# Tuning a helical minibinder against acylphosphatase

The starting design is a 77-residue minibinder that lays two helices against its target, an acylphosphatase from an unclassified Chloroflexota bacterium.

Starting design: QYYYYYYEEEEEEEEEEEEEEEEEQELMQVYLNYQRRVQRVRQSPDGSDQKREIYRVQREMDREFDQLVLRHALEAQ

Target: MRKDSSQTTKDFVRVHIFVEGRVQGVGFRYFTLQKANLLGITGWVRNTYRGEVEILAEDTRPKLETLIGNLRQGPGGSFVSNLRIEWLDATEEFDRFSVISSN

Structure prediction before any mutation:
């Protein structure tokens, strides 16, 4: 669901995440898409050629922390060994959450 | 003229939302099919090939996912 409330965007932040472990080929990208859509988060998820799942997401800090909690667990069949997390200023450039081409 | 521009913006937004819903539906169907296939493999009494079969199903799902994402990106050009 997309955000359509009167919530102000001045509280938005951005998080850039690399998920390491057995995380490709286990439905991790779709899992992330589902969780982000339920939270109303915008951004994207992709696989990397180094075997990671990479996420860039924007919303309020509490929602992004919830997403991170979901990512630490991952979908059934995955094993998350590490998350590399960087917090950044939001740009508000996204209007949805998408699965994008691998890099 | 103002009224005309207003209608066109609304139609474009609705078409974009419908395309996004269709794309998400395609990804969902790939994932649901993957889950059914894994469940069938796990219910099989032949455990000697179970891990290999699950790995094959996972790779196939990942490939289908990549193909859909690429196709959607190309269609947006």
């Amino acid at each position: 669901m997309r955000k359509d409330s009167s919530q102000t965007t001045k509280d938005f932040v951005r998080v850039h995440i690399f998920v390491e472990g057995r995380v490709q080929g286990v439905g991790f990208r779709y899992f992330t898409l589902q969780k982000a859509n339920l939270l109303g988060i915008t951004g994207w998820v992709r696989n990397t050629y180094r075997g990671e799942v990479e996420i860039l997401a924007e919303d309020t800090r509490p929602k992004l922390e919830t997403l991170i909690g979901n990512l630490r667990q991952g979908p059934g069949g995955s094993f998350v060994s590490n998350l590399r997390i960087e917090w950044l200023d939001a740009t508000e450039e996204f209007d949805r959450f998408s699965v994008i081409s691998s890099n | 003229q103002y009224y005309y521009y207003y209608y066109e913006e609304e139609e474009e937004e609705e078409e974009e939302e419908e395309e996004e819903e269709e794309e998400e539906q395609e990804l969902m169907q790939v994932y649901l099919n993957y889950q059914r296939r894994v469940q069938r493999v796990r219910q099989s009494p032949d455990g000697s090939d179970q891990k290999r079969e699950i790995y094959r199903v996972q790779r196939e799902m990942d490939r289908e996912f990549d193909q859909l994402v690429l196709r959607h990106a190309l269609e947006a050009q």

On binder helix 1, Glu20 and Glu23 form salt bridges with target Arg96, and Glu24 hydrogen-bonds to target Asn37. Further along that helix, Leu27, Met28 and Tyr31 cover a patch made of target Val99, Tyr30 and Gly27.

On binder helix 2, Gln58, Met61 and Asp62 meet the target loop at Gly25 and Val26. Binder Asp62 and Asp66 both pair with target Arg29, while binder Phe65 and Val69 lie across a surface stretching from target Arg29 and Tyr30 to Val99, Ile100 and Ser101.

All structures and binding effects here are computed estimates, untested by experiment. Each variant mutates the working design, meaning the best binder so far.

## 1. L27Y, Y31V and M61L

What is the binding outcome of combining L27Y, Y31V and M61L? A large predicted reduction.

In the starting design, binder Leu27 rests on target Val99, binder Tyr31 on target Gly27 and Tyr30, and binder Met61 on target Val26. The variant cannot be placed reliably on the target. Crowding at position 27 or lost coverage at 31 and 61 could be responsible, but their effects cannot be separated. The starting design stays.

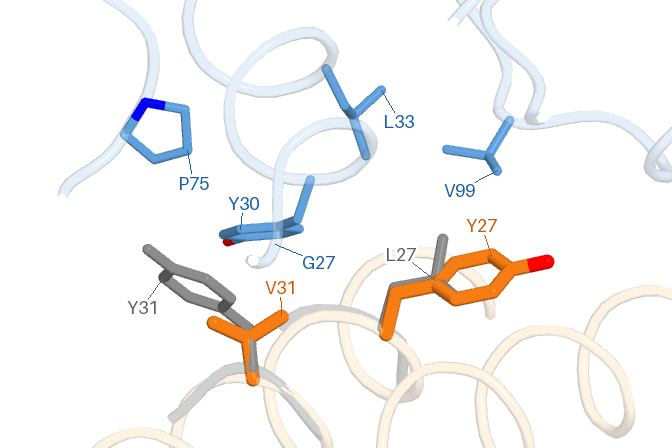
L27Y and Y31V laid onto the earlier pose, with old side chains in gray, new ones in orange, and target Gly27, Tyr30, Leu33, Pro75 and Val99 in blue. Only one of the repeated predictions is pictured each time, with dashes for its possible hydrogen bonds; the discussion ignores those that don't recur across predictions.

## 2. E24D

Is E24D affinity-enhancing, affinity-reducing or affinity-neutral? It is predicted to be about neutral.

The shorter aspartate keeps this helix 1 position's hydrogen bond to target Asn37 and adds a salt bridge with target Arg96. The extra pairing brings no clear benefit, perhaps because binder Glu20 and Glu23 already attend to that arginine. The working design keeps Glu24.

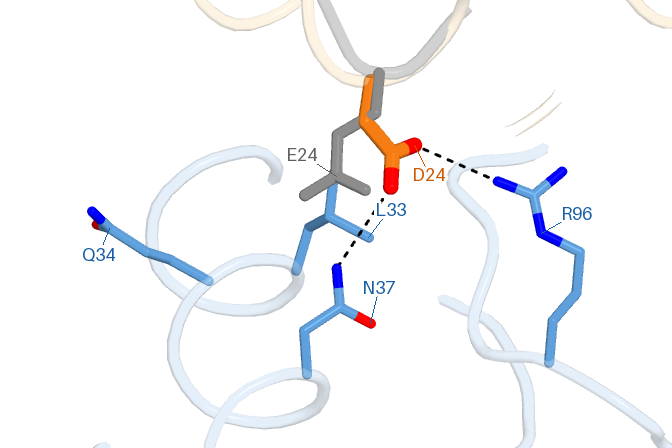
E24D beside target Leu33, Gln34, Asn37 and Arg96.

## 3. F65S

Does F65S undermine what the working design already does well? Yes, modeled binding falls sharply.

Binder Phe65 projects from helix 2 onto target Arg29, Tyr30 and Val99, spanning a helix and a strand. With serine there, no dependable bound arrangement emerges. A small polar side chain probably leaves bare the surface that the ring covers. Phe65 stays.

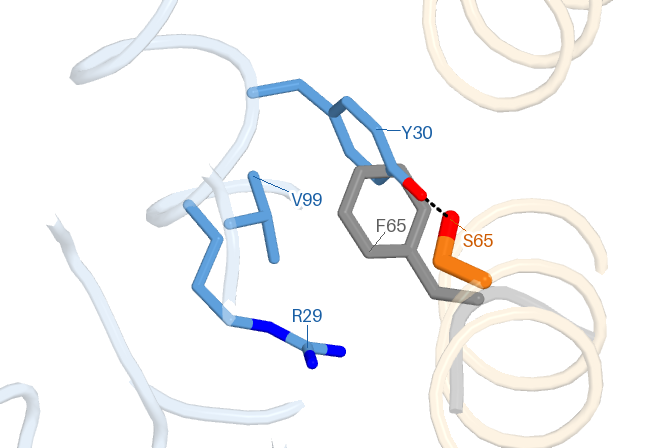
F65S with target Arg29, Tyr30 and Val99.

## 4. E23I

Would the E23I variant be preferred over the working design for engaging the target? No, the working design is predicted to bind better.

Binder Glu23, on helix 1, forms a salt bridge with target Arg96. Isoleucine cannot do so, and the variant's placement is uncertain. The cost may come from losing the charge or from putting a branched, nonpolar group in a polar setting. The mutation is dropped.

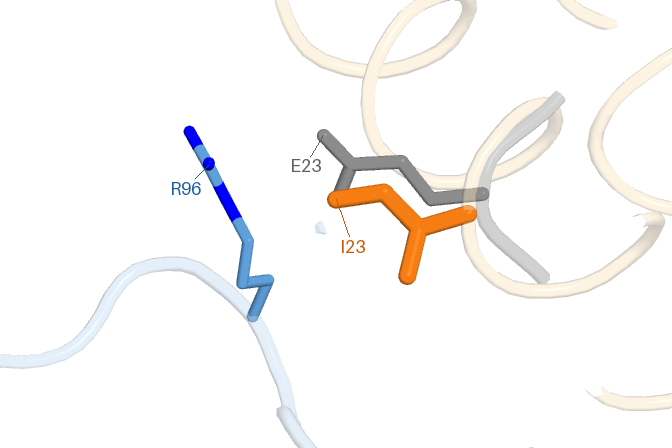
E23I near target Arg96.

## 5. L27V

Would L27V leave the binder holding the target any differently? Yes, it is expected to bind more weakly.

Binder Leu27 reaches from helix 1 to target Val99. Valine is also hydrophobic, but it is shorter and less favorable in a helix. The variant has no trustworthy pose, so lost reach or a less stable helix can only be inferred. Leu27 is retained.

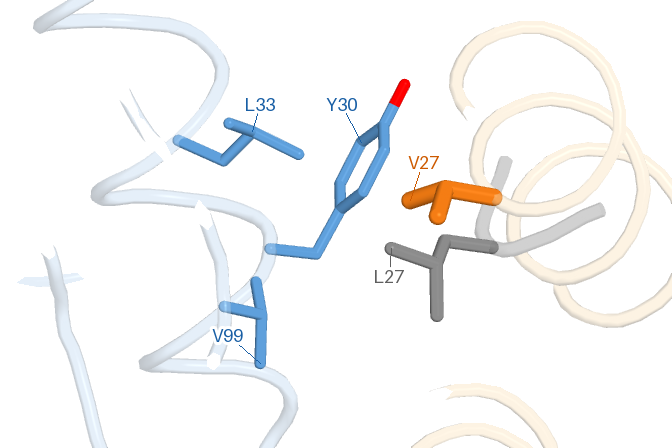
L27V with target Tyr30, Leu33 and Val99.

## 6. D66R

What does D66R do to binding? The prediction is a reduction.

Binder Asp66, on helix 2, pairs with the positive charge of target Arg29. After the charge reversal, the binder adopts a different pose, with its Arg66 against target Gly76. Loss of the salt bridge, possibly compounded by repulsion between the arginines, would explain the move. The working design is unchanged.

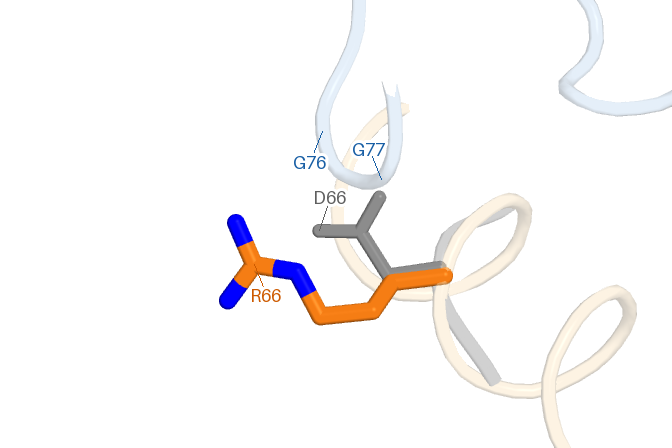
D66R near target Gly76 and Gly77, with the old binder laid onto the new pose.

## 7. V69W

Does V69W count as affinity-enhancing, affinity-reducing or affinity-neutral? It is computed to be strongly affinity-reducing.

Binder Val69, on helix 2, fits against target Val99, Ile100 and Ser101. The tryptophan variant finds no convincing position on the target. Its large ring system probably needs more room than this close approach allows, so the working design keeps valine.

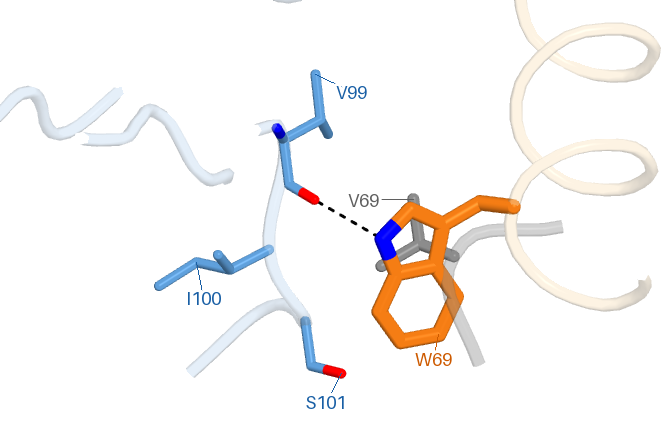
V69W with target Val99, Ile100 and Ser101.

## 8. D66A

Does D66A undermine the working design's hold on the target? Yes, predicted binding weakens.

Alanine removes the binder's salt bridge from position 66 to target Arg29, and the pose becomes uncertain. Unlike arginine, alanine adds neither bulk nor positive charge, which suggests that the aspartate itself is valuable. Asp66 remains.

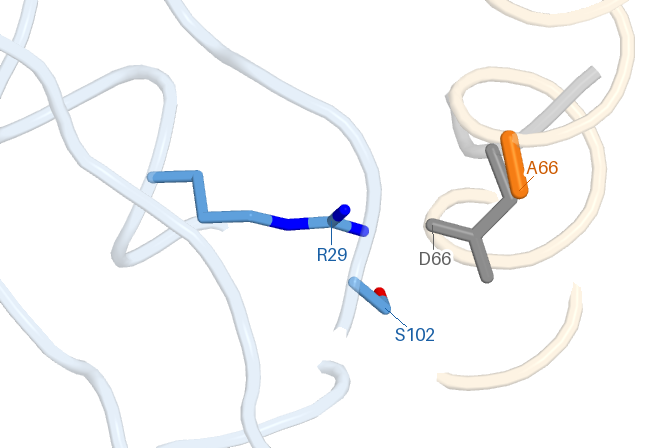
D66A laid onto the earlier pose, beside target Arg29 and Ser102.

## 9. E16K, E20H and L70D

Would a variant carrying E16K, E20H and L70D be preferred over the working design? Yes, it is predicted to bind better.

On binder helix 1, Glu16 has no lasting target contact, and its replacement, Lys16, only grazes target Arg96. Binder His20 still lies against that arginine but gives up the salt bridge made by Glu20. On helix 2, binder Asp70 hydrogen-bonds to target Ser101, whereas Leu70 has no steady partner.

Elsewhere, binder Asp66 gains a hydrogen bond to target Ser102, and binder Glu23 loses its salt bridge with target Arg96, so that bridge seems dispensable here. The new bonds to the serines may outweigh the lost charge pairs, though no single mutation can be credited. All three enter the working design.

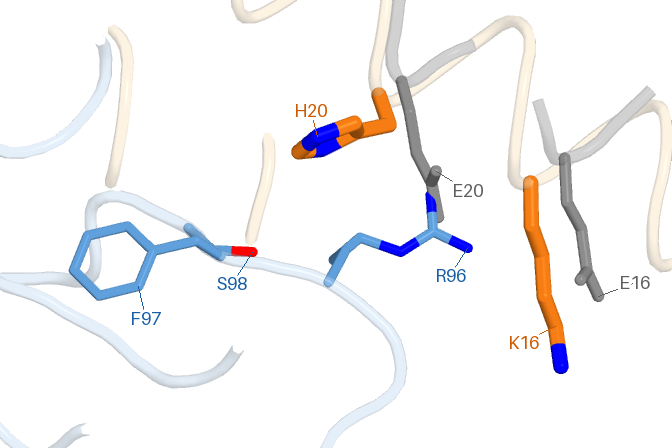
E20H and E16K with target Arg96, Phe97 and Ser98.

## 10. Y31H

Would Y31H make the binder engage the target any differently? No, modeled binding is essentially the same.

Binder Tyr31, on helix 1, touches target Gly27 and Tyr30. Histidine keeps only the Tyr30 contact, and binder Asp66 loses its hydrogen bond to target Ser102. A smaller ring against the target tyrosine appears sufficient, but the working design keeps Tyr31.

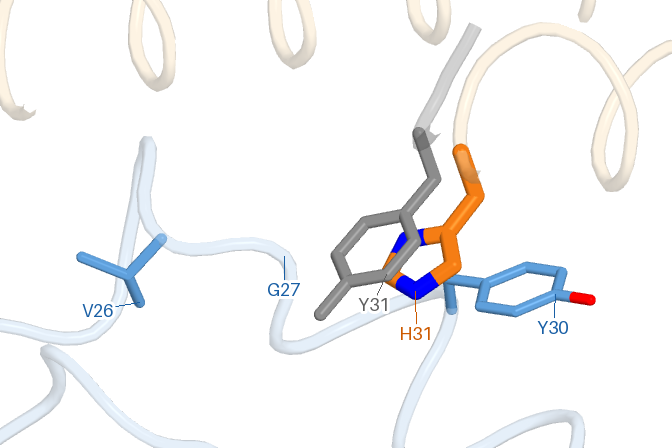
Y31H beside target Val26, Gly27 and Tyr30.

## 11. K16H, L27I and D66E

What is the binding outcome of K16H, L27I and D66E together? A large computed reduction.

Beforehand, binder Lys16 brushes target Arg96, binder Leu27 sits on target Val99, and binder Asp66 bonds with target Arg29 and Ser102. Afterward, no reliable pose is found. Isoleucine moves a branch closer to the backbone and glutamate lengthens the acid, both at positions already seen to be sensitive. Either could spoil the fit, but the cause is not isolated. None of the mutations is kept.

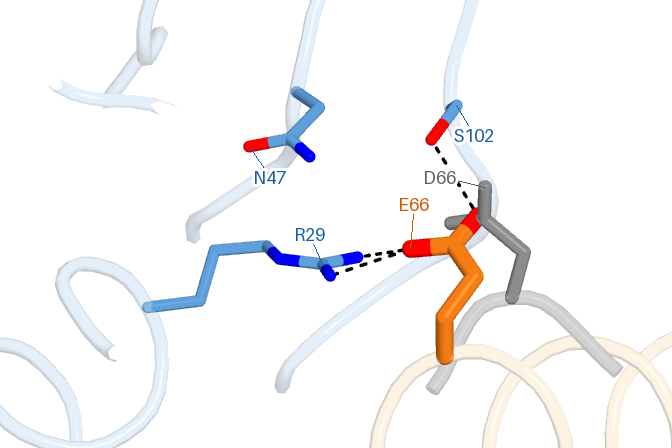
D66E with target Arg29, Asn47 and Ser102.

## 12. M61Y

How should M61Y be classed: affinity-enhancing, affinity-reducing or affinity-neutral? It is predicted to enhance affinity.

In the working design, Met61 on helix 2 contacts target Gly25 and Val26. Tyrosine instead lies against target Gly25 and Gly27, and binder Leu27 gains contact with target Tyr30. Glycines leave their backbone accessible, so a flat ring may suit this loop better than a flexible methionine. Tyr61 joins the working design.

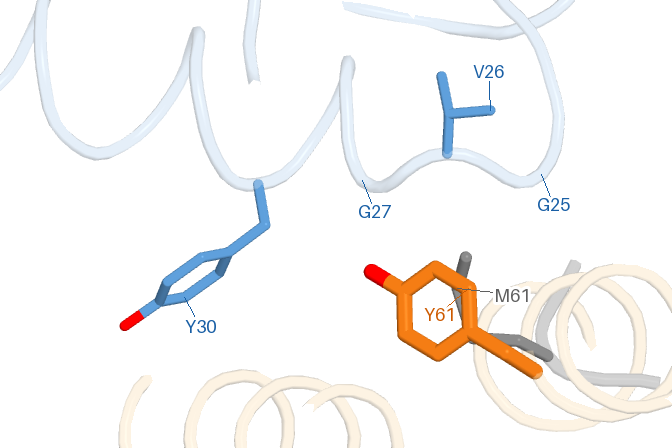
M61Y with target Gly25, Val26, Gly27 and Tyr30.

## 13. Y31H alongside Tyr61

With binder Tyr61 in place, does Y31H undermine what the working design does well? No, it keeps pace in predicted binding.

Binder His31 again holds on to target Tyr30 while losing the tyrosine's contact with target Gly27. Seeing this in both backgrounds suggests that position 31 need not reach the glycine. Tyr31 is carried forward.

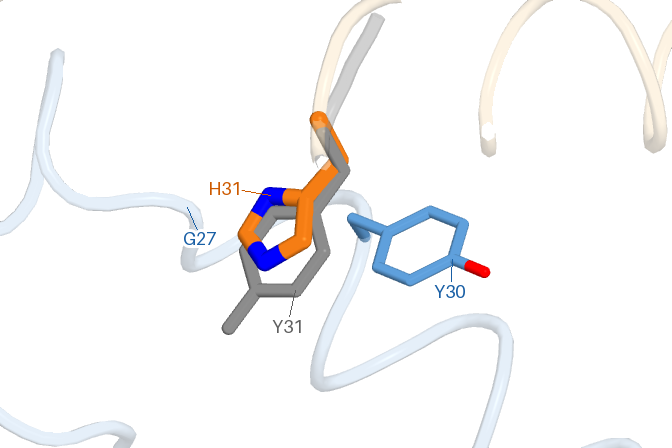
Y31H with target Gly27 and Tyr30.

## 14. Q58G

Would the Q58G variant be favored over the working design for engaging the target? Yes, it is expected to bind better.

Binder Gln58, on helix 2, rests against target Gly25, which the new glycine scarcely reaches. The contacts do not explain the gain, and glycine usually destabilizes a helix. Possibly, removing the side chain lets neighboring residues settle more comfortably against the target loop. The working design takes Gly58.

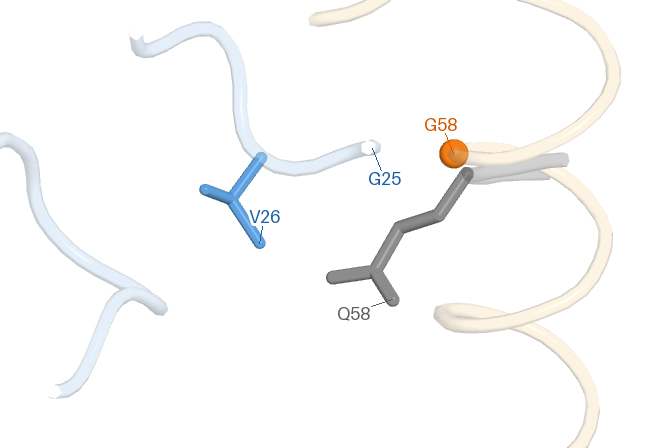
Q58G beside target Gly25 and Val26.

## 15. G58D

Would G58D change how tightly the binder holds the target? Yes, modeled binding is weaker.

Aspartate restores packing between binder position 58 and target Gly25. Binder Tyr61 also picks up contact with that glycine, while binder Asp66 loses its hydrogen bond to target Ser102. Both glutamine and aspartate touch the loop more than glycine does, yet fare worse, suggesting that clearance matters more here than contact. Gly58 stays.

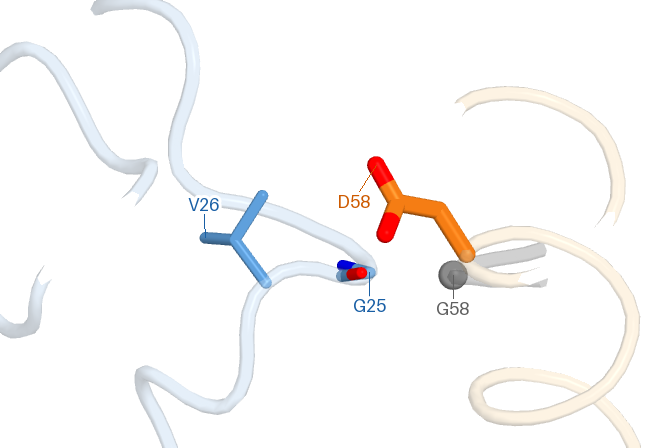
G58D beside target Gly25 and Val26.

## 16. E13A

What effect does E13A have on binding? No meaningful shift is predicted.

Binder position 13 lies on helix 1, outside the main interface. Neither glutamate nor alanine makes a persistent target contact, which is consistent with the charge mattering little. The working design keeps Glu13.

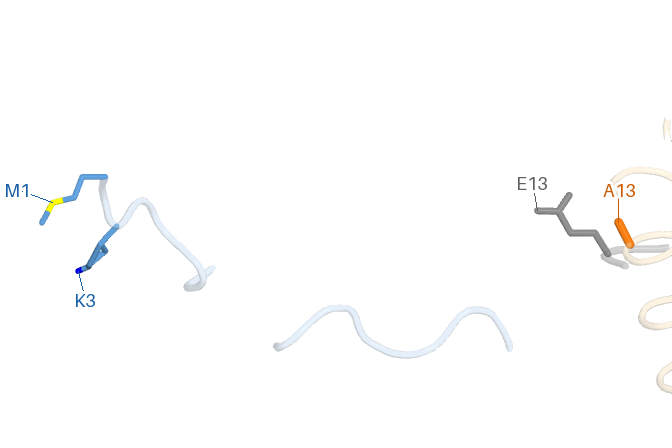
E13A with target Met1 and Lys3.

## 17. S44N

Is S44N affinity-enhancing, affinity-reducing or affinity-neutral? Its computed effect is about neutral.

Binder Ser44 sits in the loop between the helices and has no steady contact with the target. The same holds for asparagine, another small polar residue well suited to loops. The mutation is not carried forward.

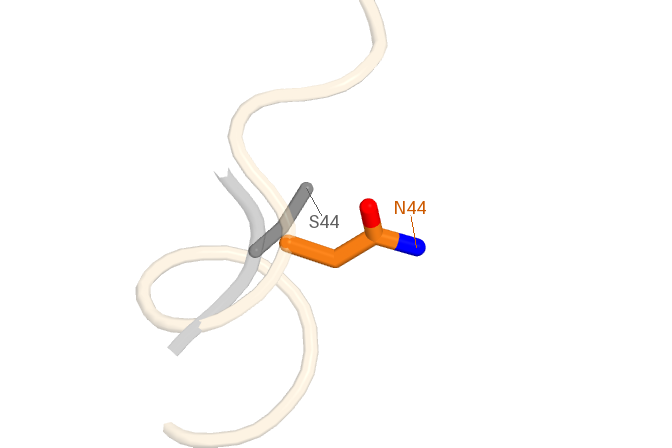
S44N, with no target residue close enough to be drawn.

## 18. E13D

Does E13D undermine the working design's engagement with the target? No, predicted binding keeps pace.

Aspartate preserves the charge at binder position 13 on a shorter side chain and, like glutamate, finds no regular target partner. Together with E13A, this suggests a tolerant position. Glu13 stays.

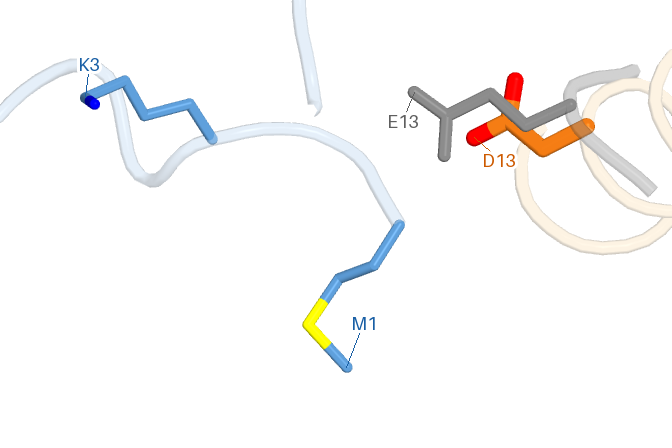
E13D with target Met1 and Lys3.

## The final design

The best design overall is the one reached in variant 14. It carries E16K, E20H, Q58G, M61Y and L70D, and is predicted to bind far better than the starting design.

Final design: QYYYYYYEEEEEEEEKEEEHEEEEQELMQVYLNYQRRVQRVRQSPDGSDQKREIYRVGREYDREFDQLVDRHALEAQ

Its interface is modeled with confidence. Binder Leu27, Met28, Tyr31 and Phe65 gather around target Tyr30, while binder Tyr34 and Tyr61 meet target Val26 and Gly27, respectively. Binder Asp62 pairs with target Arg29 and hydrogen-bonds to target Asn47 and the backbone of target Gly25.

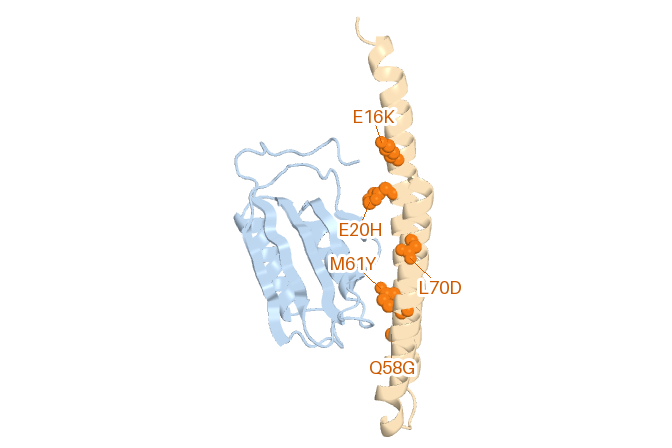
The whole final complex, with the target in pale blue, the binder in pale orange and side chains that differ from the start as orange spheres.

## What this target wants from a binder

The predictions favor a closely fitted hydrophobic center over target Tyr30 and Val99. On the binder, that means an aromatic ring at 65, leucine at 27 and a compact valine at 69. Binder position 31 accepts either tyrosine or histidine. Along the target's glycine-rich loop, they favor a flat tyrosine at binder position 61 and the clearance of glycine at 58.

Beside this center, the favored design presents short acids on helix 2: Asp62 and Asp66 for target Arg29, and Asp70 for target Ser101. The case for Asp66 is the most direct, since Asp62 is never varied and Asp70 arrives with other mutations. On helix 1, either acid at 24 serves target Asn37, and glutamate is preferred to isoleucine at 23, although the final design needs no salt bridge to target Arg96.

The predictions argue against shrinking binder positions 27 or 65, adding bulk at 69, removing or reversing the charge at 66, or placing aspartate at 58. The changes tried at binder positions 13 and 44, away from the main interface, make little difference to predicted binding.